Editing a minibinder against a cyanobacterial YbjN domain-containing protein

The starting design is a 64-residue helical minibinder, modelled against a YbjN domain-containing protein from Cyanobacteriota. All structures and binding effects here come from structure prediction, and none is measured in a laboratory.

Target sequence: MSPLNIGTGGETISAGTETFEASHVDVIETVIASLDQGGNAMVSRDADGYLWKFTYGSVTVYVQLTGIGNEDTLTVWSPLLKLPVANQTALMQELLAMNCGETFEACYGISNQEVLVLASRILADINPGEISRLMTIVATIADEMDDVLQEKYPAS

Starting design: DEARRRLEERLAEEDLTPEEREYIRESFERFYAQWAENPENFDDDLDFEAIFQFLLRIVRKRRQ

Predicted starting complex, target first:
């Protein structure tokens, strides 16, 4: 499945808008190719959206599109550690504090008993640089912090 | 098998319609097929939940 998503009828004349929407998948795959160290990216490319994964340093990073339209969402995340851990109150306080100034467009969160770092963005008006930045920020924070948090907050 | 039992346990944790549950089951069969073909590319602890969250986001978007 490789047809380009053409957003408007006038877009072939207005090259900038059509080109940007049609290339979101291509931009994501280009960024993955530049970051991936494991060579095992995973893809779903049907009407159910797109899911990729790649390895960056010590972590696995996931990238999802819910679709390719303006109303769809790009989500990037990486799991960091599983709960429960010793000192969960201290962990939660530290995660909340880091969200206030150390995560840029990303944030730490908890989903299904797992701490992760995540960034999410609506596709409307997103450009290739913003896609690359979201993926790089999540990958970099995850790789820098997974060992730090796991060592400081060991499983219980 | 064990993977399908894990999926049923995970589905029970979510407030989903029968149609949504069946969609997720069918989607997982496609992932299981990819997994069986290339098992070295799949981390069943991490990737199972990532695939489940991917499908949940799609299901939740469709409710709009």
């Amino acid at each position: 499945m490789s047809p380009l998503n053409i957003g408007t009828g006038g877009e072939t004349i207005s090259a900038g808008t059509e080109t940007f929407e049609a290339s979101h998948v291509d931009v994501i795959e280009t960024v993955i190719a530049s970051l991936d160290q494991g060579g095992n990216a995973m893809v779903s490319r049907d009407a159910d959206g797109y899911l990729w994964k790649f390895t960056y340093g010590s972590v696995t990073v996931y990238v999802q599109l819910t679709g390719i339209g303006n109303e769809d969402t790009l989500t990037v995340w990486s799991p960091l550690l599983k709960l429960p851990v010793a000192n969960q109150t201290a962990l939660m306080q530290e995660l909340l504090a880091m969200n206030c100034g150390e995560t840029f467009e990303a944030c730490y969160g908890i989903s299904n008993q797992e701490v992760l770092v995540l960034a999410s963005r609506i596709l409307a008006d997103i450009n290739p640089g913003e896609i690359s930045r979201l993926m790089t920020i999540v990958a970099t924070i995850a790789d820098e912090m997974d060992d730090v948090l796991q060592e400081k907050y060991p499983a219980s | 098998d064990e993977a399908r039992r894990r999926l049923e346990e995970r589905l029970a944790e979510e407030d989903l319609t029968p149609e949504e549950r069946e969609y997720i089951r069918e989607s997982f069969e496609r992932f299981y097929a990819q997994w069986a073909e290339n098992p070295e590319n799949f981390d069943d602890d991490l990737d199972f939940e990532a695939i489940f969250q991917f499908l949940l986001r799609i299901v939740r978007k469709r409710r709009q």

The binder lays helices 2 and 3 across the target's strands. From helix 2, Y23 hydrogen bonds to target D48, R30 pairs with target D46, and F31 rests on target S44. Along helix 3, D47 meets target K53 and Y62, A50 lies against that tyrosine, F54 covers target G49, Y50, L51 and Q64, and K61 reaches target E71 and D72. Each variant is compared with the parent sequence, the best design up to that point.

1. D47->N gives a poorer predicted binder. In helix 3, the aspartate forms a salt bridge with target K53 and a hydrogen bond with target Y62. Asparagine hydrogen bonds to both but has no charge, so the missing ion pair is the likely cost.

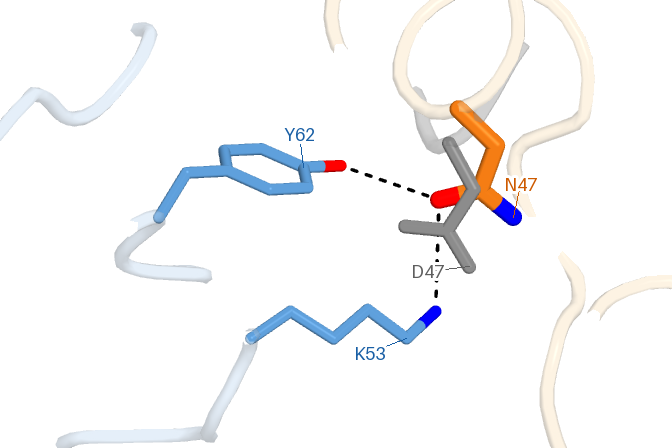
D47->N beside target K53 and Y62, with the old side chain gray, the new one orange and target residues blue. Only one of the repeated predictions is pictured each time, with dashes for its possible hydrogen bonds; the text counts only contacts that most of the models share.

2. F42->Y leaves predicted binding about level, and the parent sequence stays. Either ring at this binder loop position only grazes target K53, and the added hydroxyl finds no target partner.

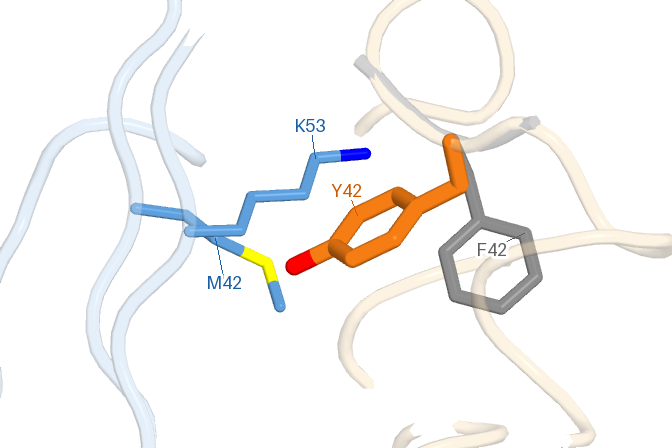
F42->Y with target M42 and K53.

3. With A50->F, the variant is a poorer predicted binder. The alanine's methyl group sits against target Y62, whereas the phenylalanine variant cannot be placed reliably. A ring probably needs more room than there is between helix 3 and the target's strands.

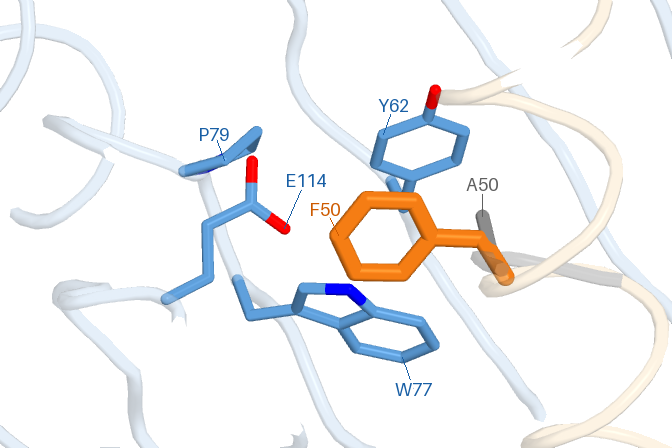
A50->F with target Y62, W77, P79 and E114.

4. R10->G + Q34->L + L46->Y makes a poorer predicted binder. Early in helix 3, tyrosine keeps the leucine's contact with target P79 and extends to target K82 and E114. Binder position 10 loses a glancing touch on target N112, and position 34 has no lasting contact either way. Binder K61 gains a hydrogen bond to the target T66 backbone, while F54 loses its backbone bond to target Q64. Glycine may weaken helix 1, but the edits cannot be separated.

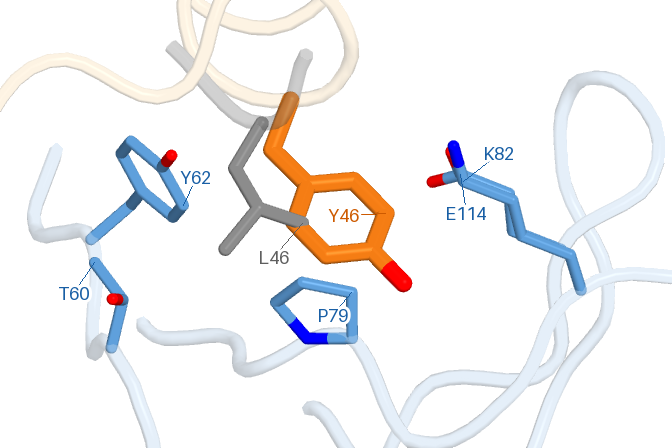
L46->Y with target Y62, P79, K82 and E114.

5. A50->V + F54->R + K61->R is a much poorer predicted binder. No dependable pose emerges. These helix 3 edits add bulk against target Y62, replace the ring over target L51 with a charge, and alter the partner of target D72. The first two look more disruptive chemically, though none is tested alone here.

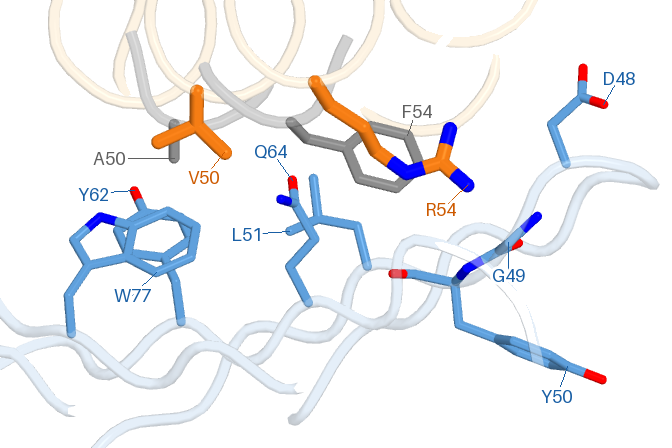
F54->R and A50->V with target G49, Y50, L51, Y62 and Q64.

6. E9->R + D47->R + F54->R also yields a much poorer predicted binder. Its placement is uncertain. Binder E9 has no regular target contact to lose, but arginine at 47 would face the like charge of target K53, and arginine at 54 removes aromatic packing. Either could contribute.

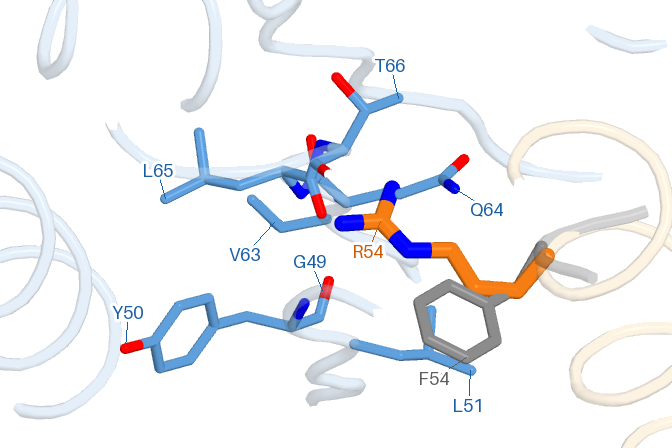
F54->R, overlaid on the parent sequence's pose, with target G49, Y50, L51 and Q64.

7. K61->R produces a better predicted binder and becomes the parent sequence. Near the end of helix 3, lysine forms a salt bridge with target D72. Arginine keeps it, pairs with target E71 too, and hydrogen bonds to that residue's backbone. Its broad guanidinium group appears well suited to this acidic loop. Binder F31 also picks up contact with target R45.

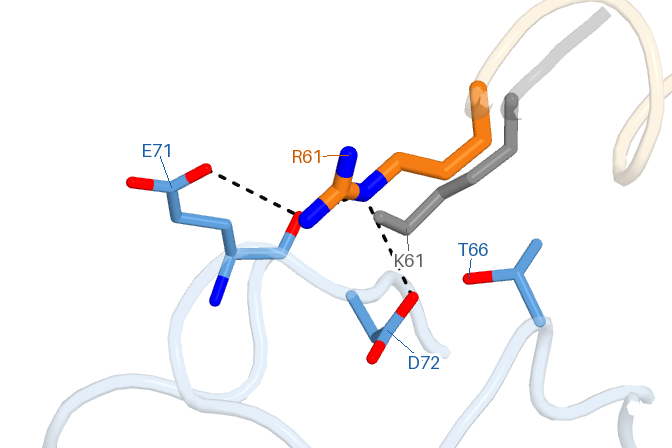
K61->R with target T66, E71 and D72.

8. The variant L46->A + D47->N + R61->E is a far poorer predicted binder. Alanine hardly reaches target P79, and asparagine again gives up the salt bridge to target K53. Glutamate hydrogen bonds to target T66 and T73 but brings a negative charge close to target D72. Binder N41 also loses its hold on target N40, M42 and K53. Lost charge pairing plausibly matters, though each edit's share is unknown.

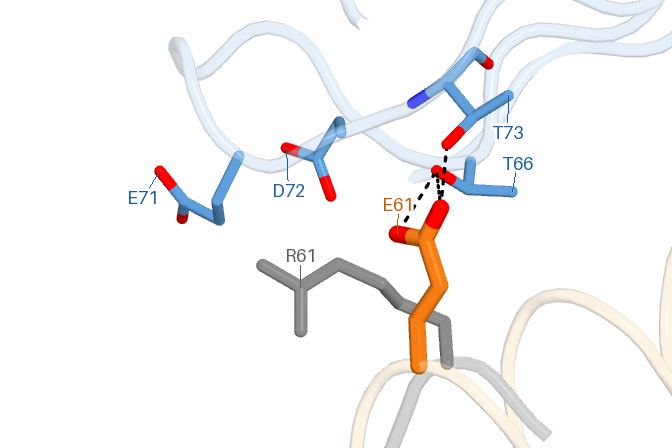
R61->E with target T66, E71, D72 and T73.

9. F54->W comes out as a poorer predicted binder. The larger ring keeps the phenylalanine's packing partners, spreads onto target S44, R45 and D46, and hydrogen bonds to the backbone of target Y50 and L65. Binder A50 gains target W77. In helix 2, however, F31 loses target R45 and D46, and Q34 loses its hydrogen bond to target S44. In this sequence, the tryptophan may compete with F31 for the same surface.

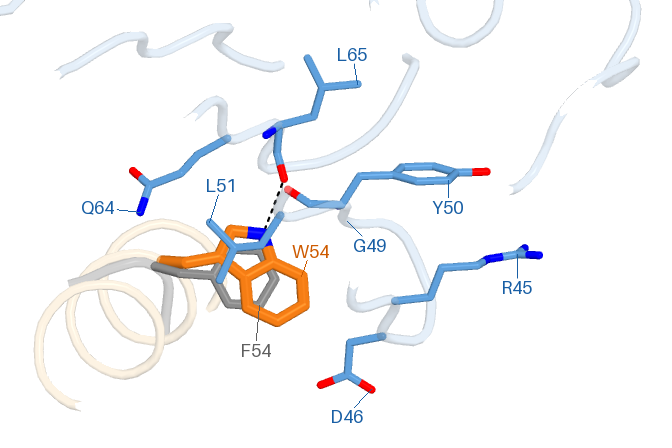
F54->W with target R45, D46, Y50, L51, Q64 and L65.

10. W35->F + N41->F + D47->E results in a much poorer predicted binder. The complex has no trustworthy pose. In the parent sequence, helix 2's W35 lies across target M42, S44, L51, K53 and Y62 and hydrogen bonds to the serine. Loop residue N41 touches target N40, and D47 pairs with target K53. A smaller ring, a lost amide and a longer acid all alter this one patch, so the cause is unresolved.

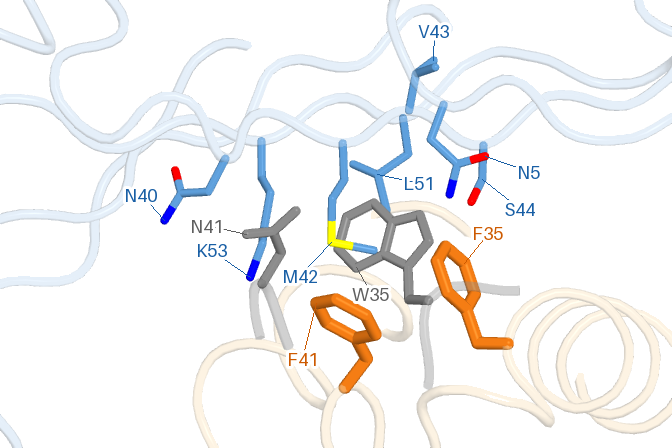
W35->F and N41->F, overlaid on the parent sequence's pose, with target N40, M42, S44, L51 and K53.

11. F31->Q is a much better predicted binder, and the edit is carried forward. Phenylalanine in helix 2 rests on target S44, R45 and D46, a polar stretch of strand. Glutamine instead hydrogen bonds to target S44, while binder Q34 loses its bond there. Binder Y23 and F54 both gain contact with target D46. A slimmer, polar side chain seems to match this surface and let its neighbors settle closer.

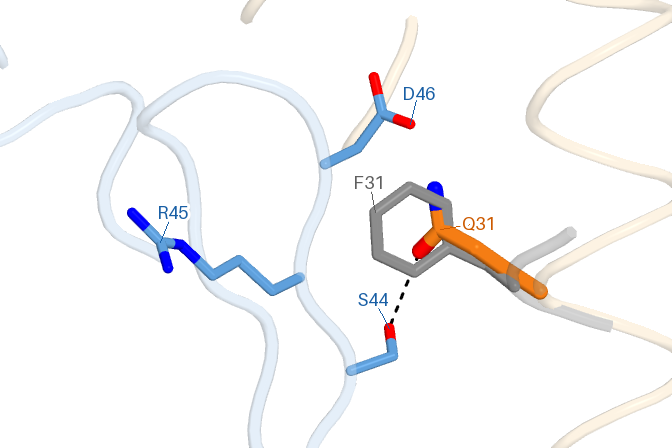
F31->Q with target S44, R45 and D46.

12. W35->F on its own makes a far poorer predicted binder. Phenylalanine keeps target L51 and K53 and touches target M1, but no longer covers target M42, V43 and S44. Binder Y23 also stops packing against target D46. The full breadth of the indole is probably needed to span these neighboring strands.

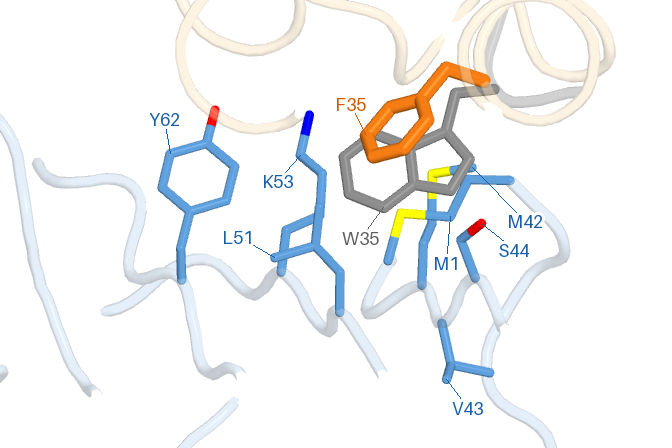
W35->F with target M1, M42, V43, S44, L51 and K53.

13. A50->V gives a much poorer predicted binder. Valine adds target L51 and W77 to the alanine's contact with target Y62, and binder W35, N41 and I58 gain contacts too. Yet binder R10 and E49 both lose target N112. Together with A50->F, this suggests a tight spot where extra bulk shifts helix 3, even when the contacts multiply.

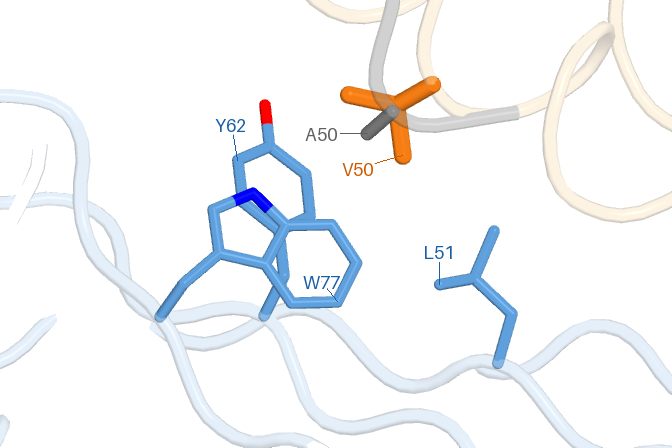
A50->V with target L51, Y62 and W77.

14. D43->K is neither a better nor a poorer predicted binder, and it is not kept. This binder loop residue only brushes target K53, and as lysine also target T60. Binder N38 loses contact with target M42. The position seems too peripheral for a charge reversal to matter.

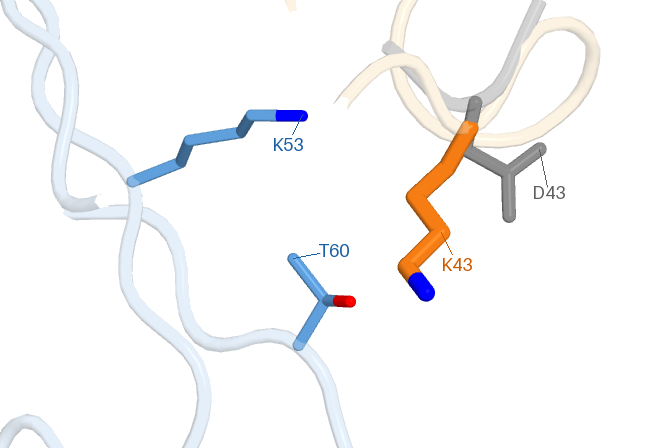
D43->K with target K53 and T60.

15. F42->V leads to a poorer predicted binder. The phenylalanine only skims target M42 and K53, valine skims just the lysine, and binder R61 gains a salt bridge with target E71. These contacts do not explain the decline. Since tyrosine is tolerated, an aromatic ring may support the binder's own loop.

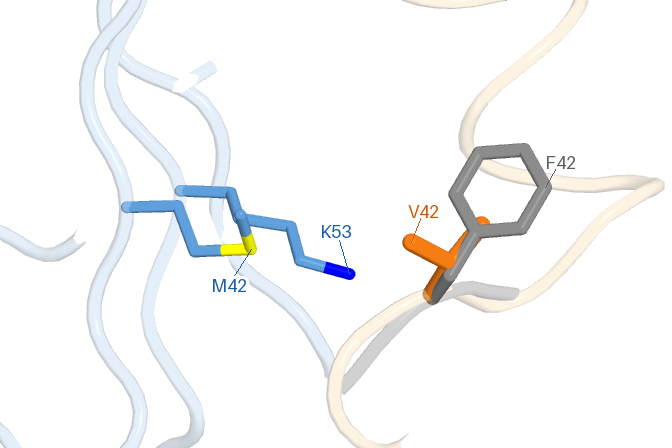
F42->V with target M42 and K53.

16. Predicted binding is essentially unchanged by R4->G + E29->R + E37->A, so the parent sequence stands. These positions, in binder helices 1 and 2, make no sustained target contact before or after, which fits the level result.

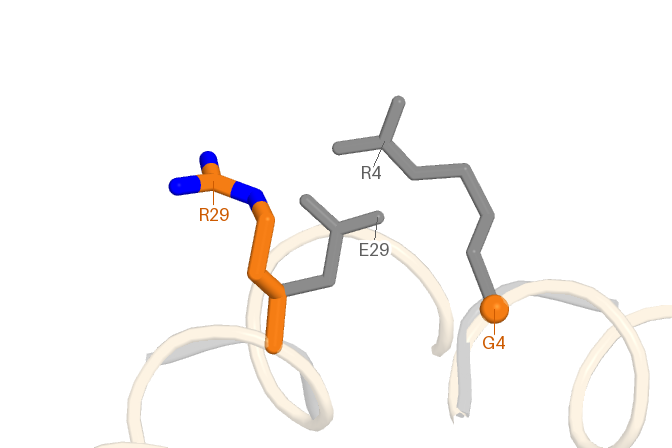
R4->G and E29->R, with no target residue near enough to draw.

17. E37->A + L46->Q + F54->W is a better predicted binder and becomes the parent sequence. Binder position 37 stays off the interface, and glutamine keeps the leucine's contact with target P79. Tryptophan again extends to target S44 and R45 and hydrogen bonds to the backbone of target Y50 and L65. Binder W35 and N41 gain hydrogen bonds and I51 meets target L51, while R10 loses target N112 and N41 loses target M42. Unlike in variant 9, binder position 31 is now glutamine, which may leave room for the indole. The accompanying edits could also be responsible.

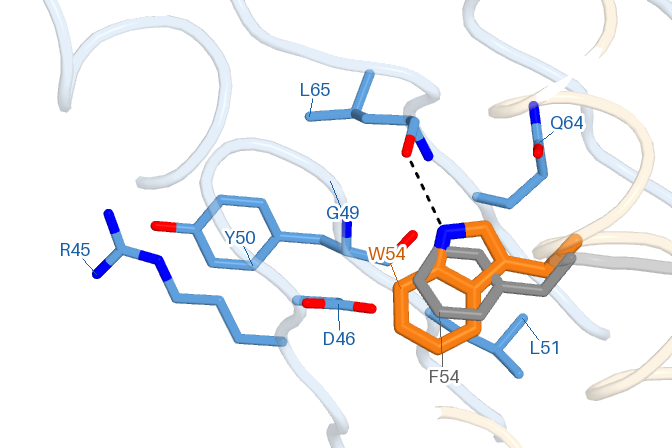
F54->W with target R45, D46, Y50, L51, Q64 and L65.

18. S27->Y turns the design into a far poorer predicted binder. The serine in helix 2 hydrogen bonds to target D46. Tyrosine merely leans on that aspartate and bonds to target S44 instead. Binder Q31 loses its bonds to target S44 and R45, gaining one to the target M1 backbone, and Q34 loses target V43. The ring apparently crowds out a network of hydrogen bonds.

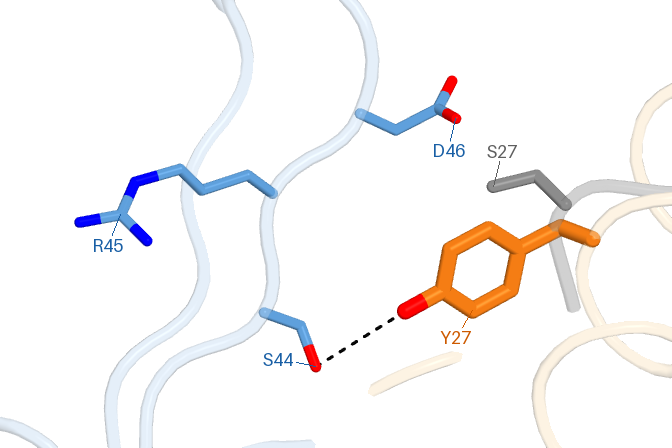
S27->Y with target S44, R45 and D46.

19. With Q46->F, the design is a much poorer predicted binder. Glutamine rests on target P79, whereas phenylalanine holds no consistent target contact. Binder D47 gains packing on target Y62, but helix 2 loosens: Y23 stops packing on target D46, Q34 loses target V43, and W35 loses target M42. These distant losses suggest the whole binder shifts, for reasons the contacts leave unclear.

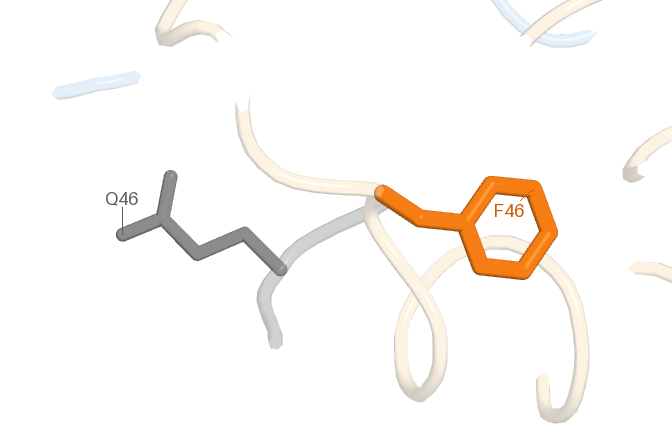
Q46->F, with the old binder overlaid on the new pose and no target residue near enough to draw.

The best design overall is variant 17, which carries F31->Q + E37->A + L46->Q + F54->W + K61->R. It is a much better predicted binder than the start, and its interface is modelled with confidence.

Final design: DEARRRLEERLAEEDLTPEEREYIRESFERQYAQWAANPENFDDDQDFEAIFQWLLRIVRRRRQ

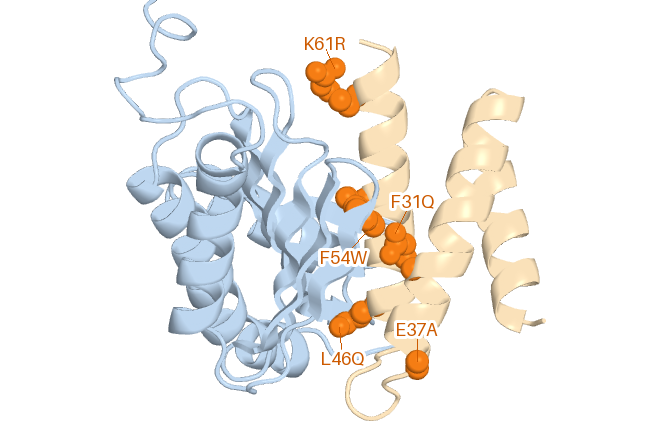
The final complex, with the target pale blue, the binder pale orange and side chains that differ from the start as orange spheres.

Against this target, the predictions favor polar side chains from helix 2 along the strand running from target V43 to D46. These are binder Y23, a small S27, R30, Q34 and especially Q31. Binder W35 supplies a broad ring across target M42, S44, L51 and K53. Position 54 suits an aromatic residue over target G49 to L51 and Q64, with tryptophan favored only alongside Q31, Q46 and A37.

On helix 3, the predictions favor aspartate at 47 facing target K53, alanine at 50 against target Y62, and arginine at 61 facing the acidic target E71 and D72. Leucine or glutamine serves at 46 beside target P79, and the binder's loop prefers an aromatic residue at 42. They disfavor extra bulk at 27 or 50, phenylalanine at 31, 35 or 46, valine at 42 and loss of the charge at 47. Arginine at 54 and glutamate at 61 appear only in poorer predicted binders with other edits, so the evidence against them is less direct.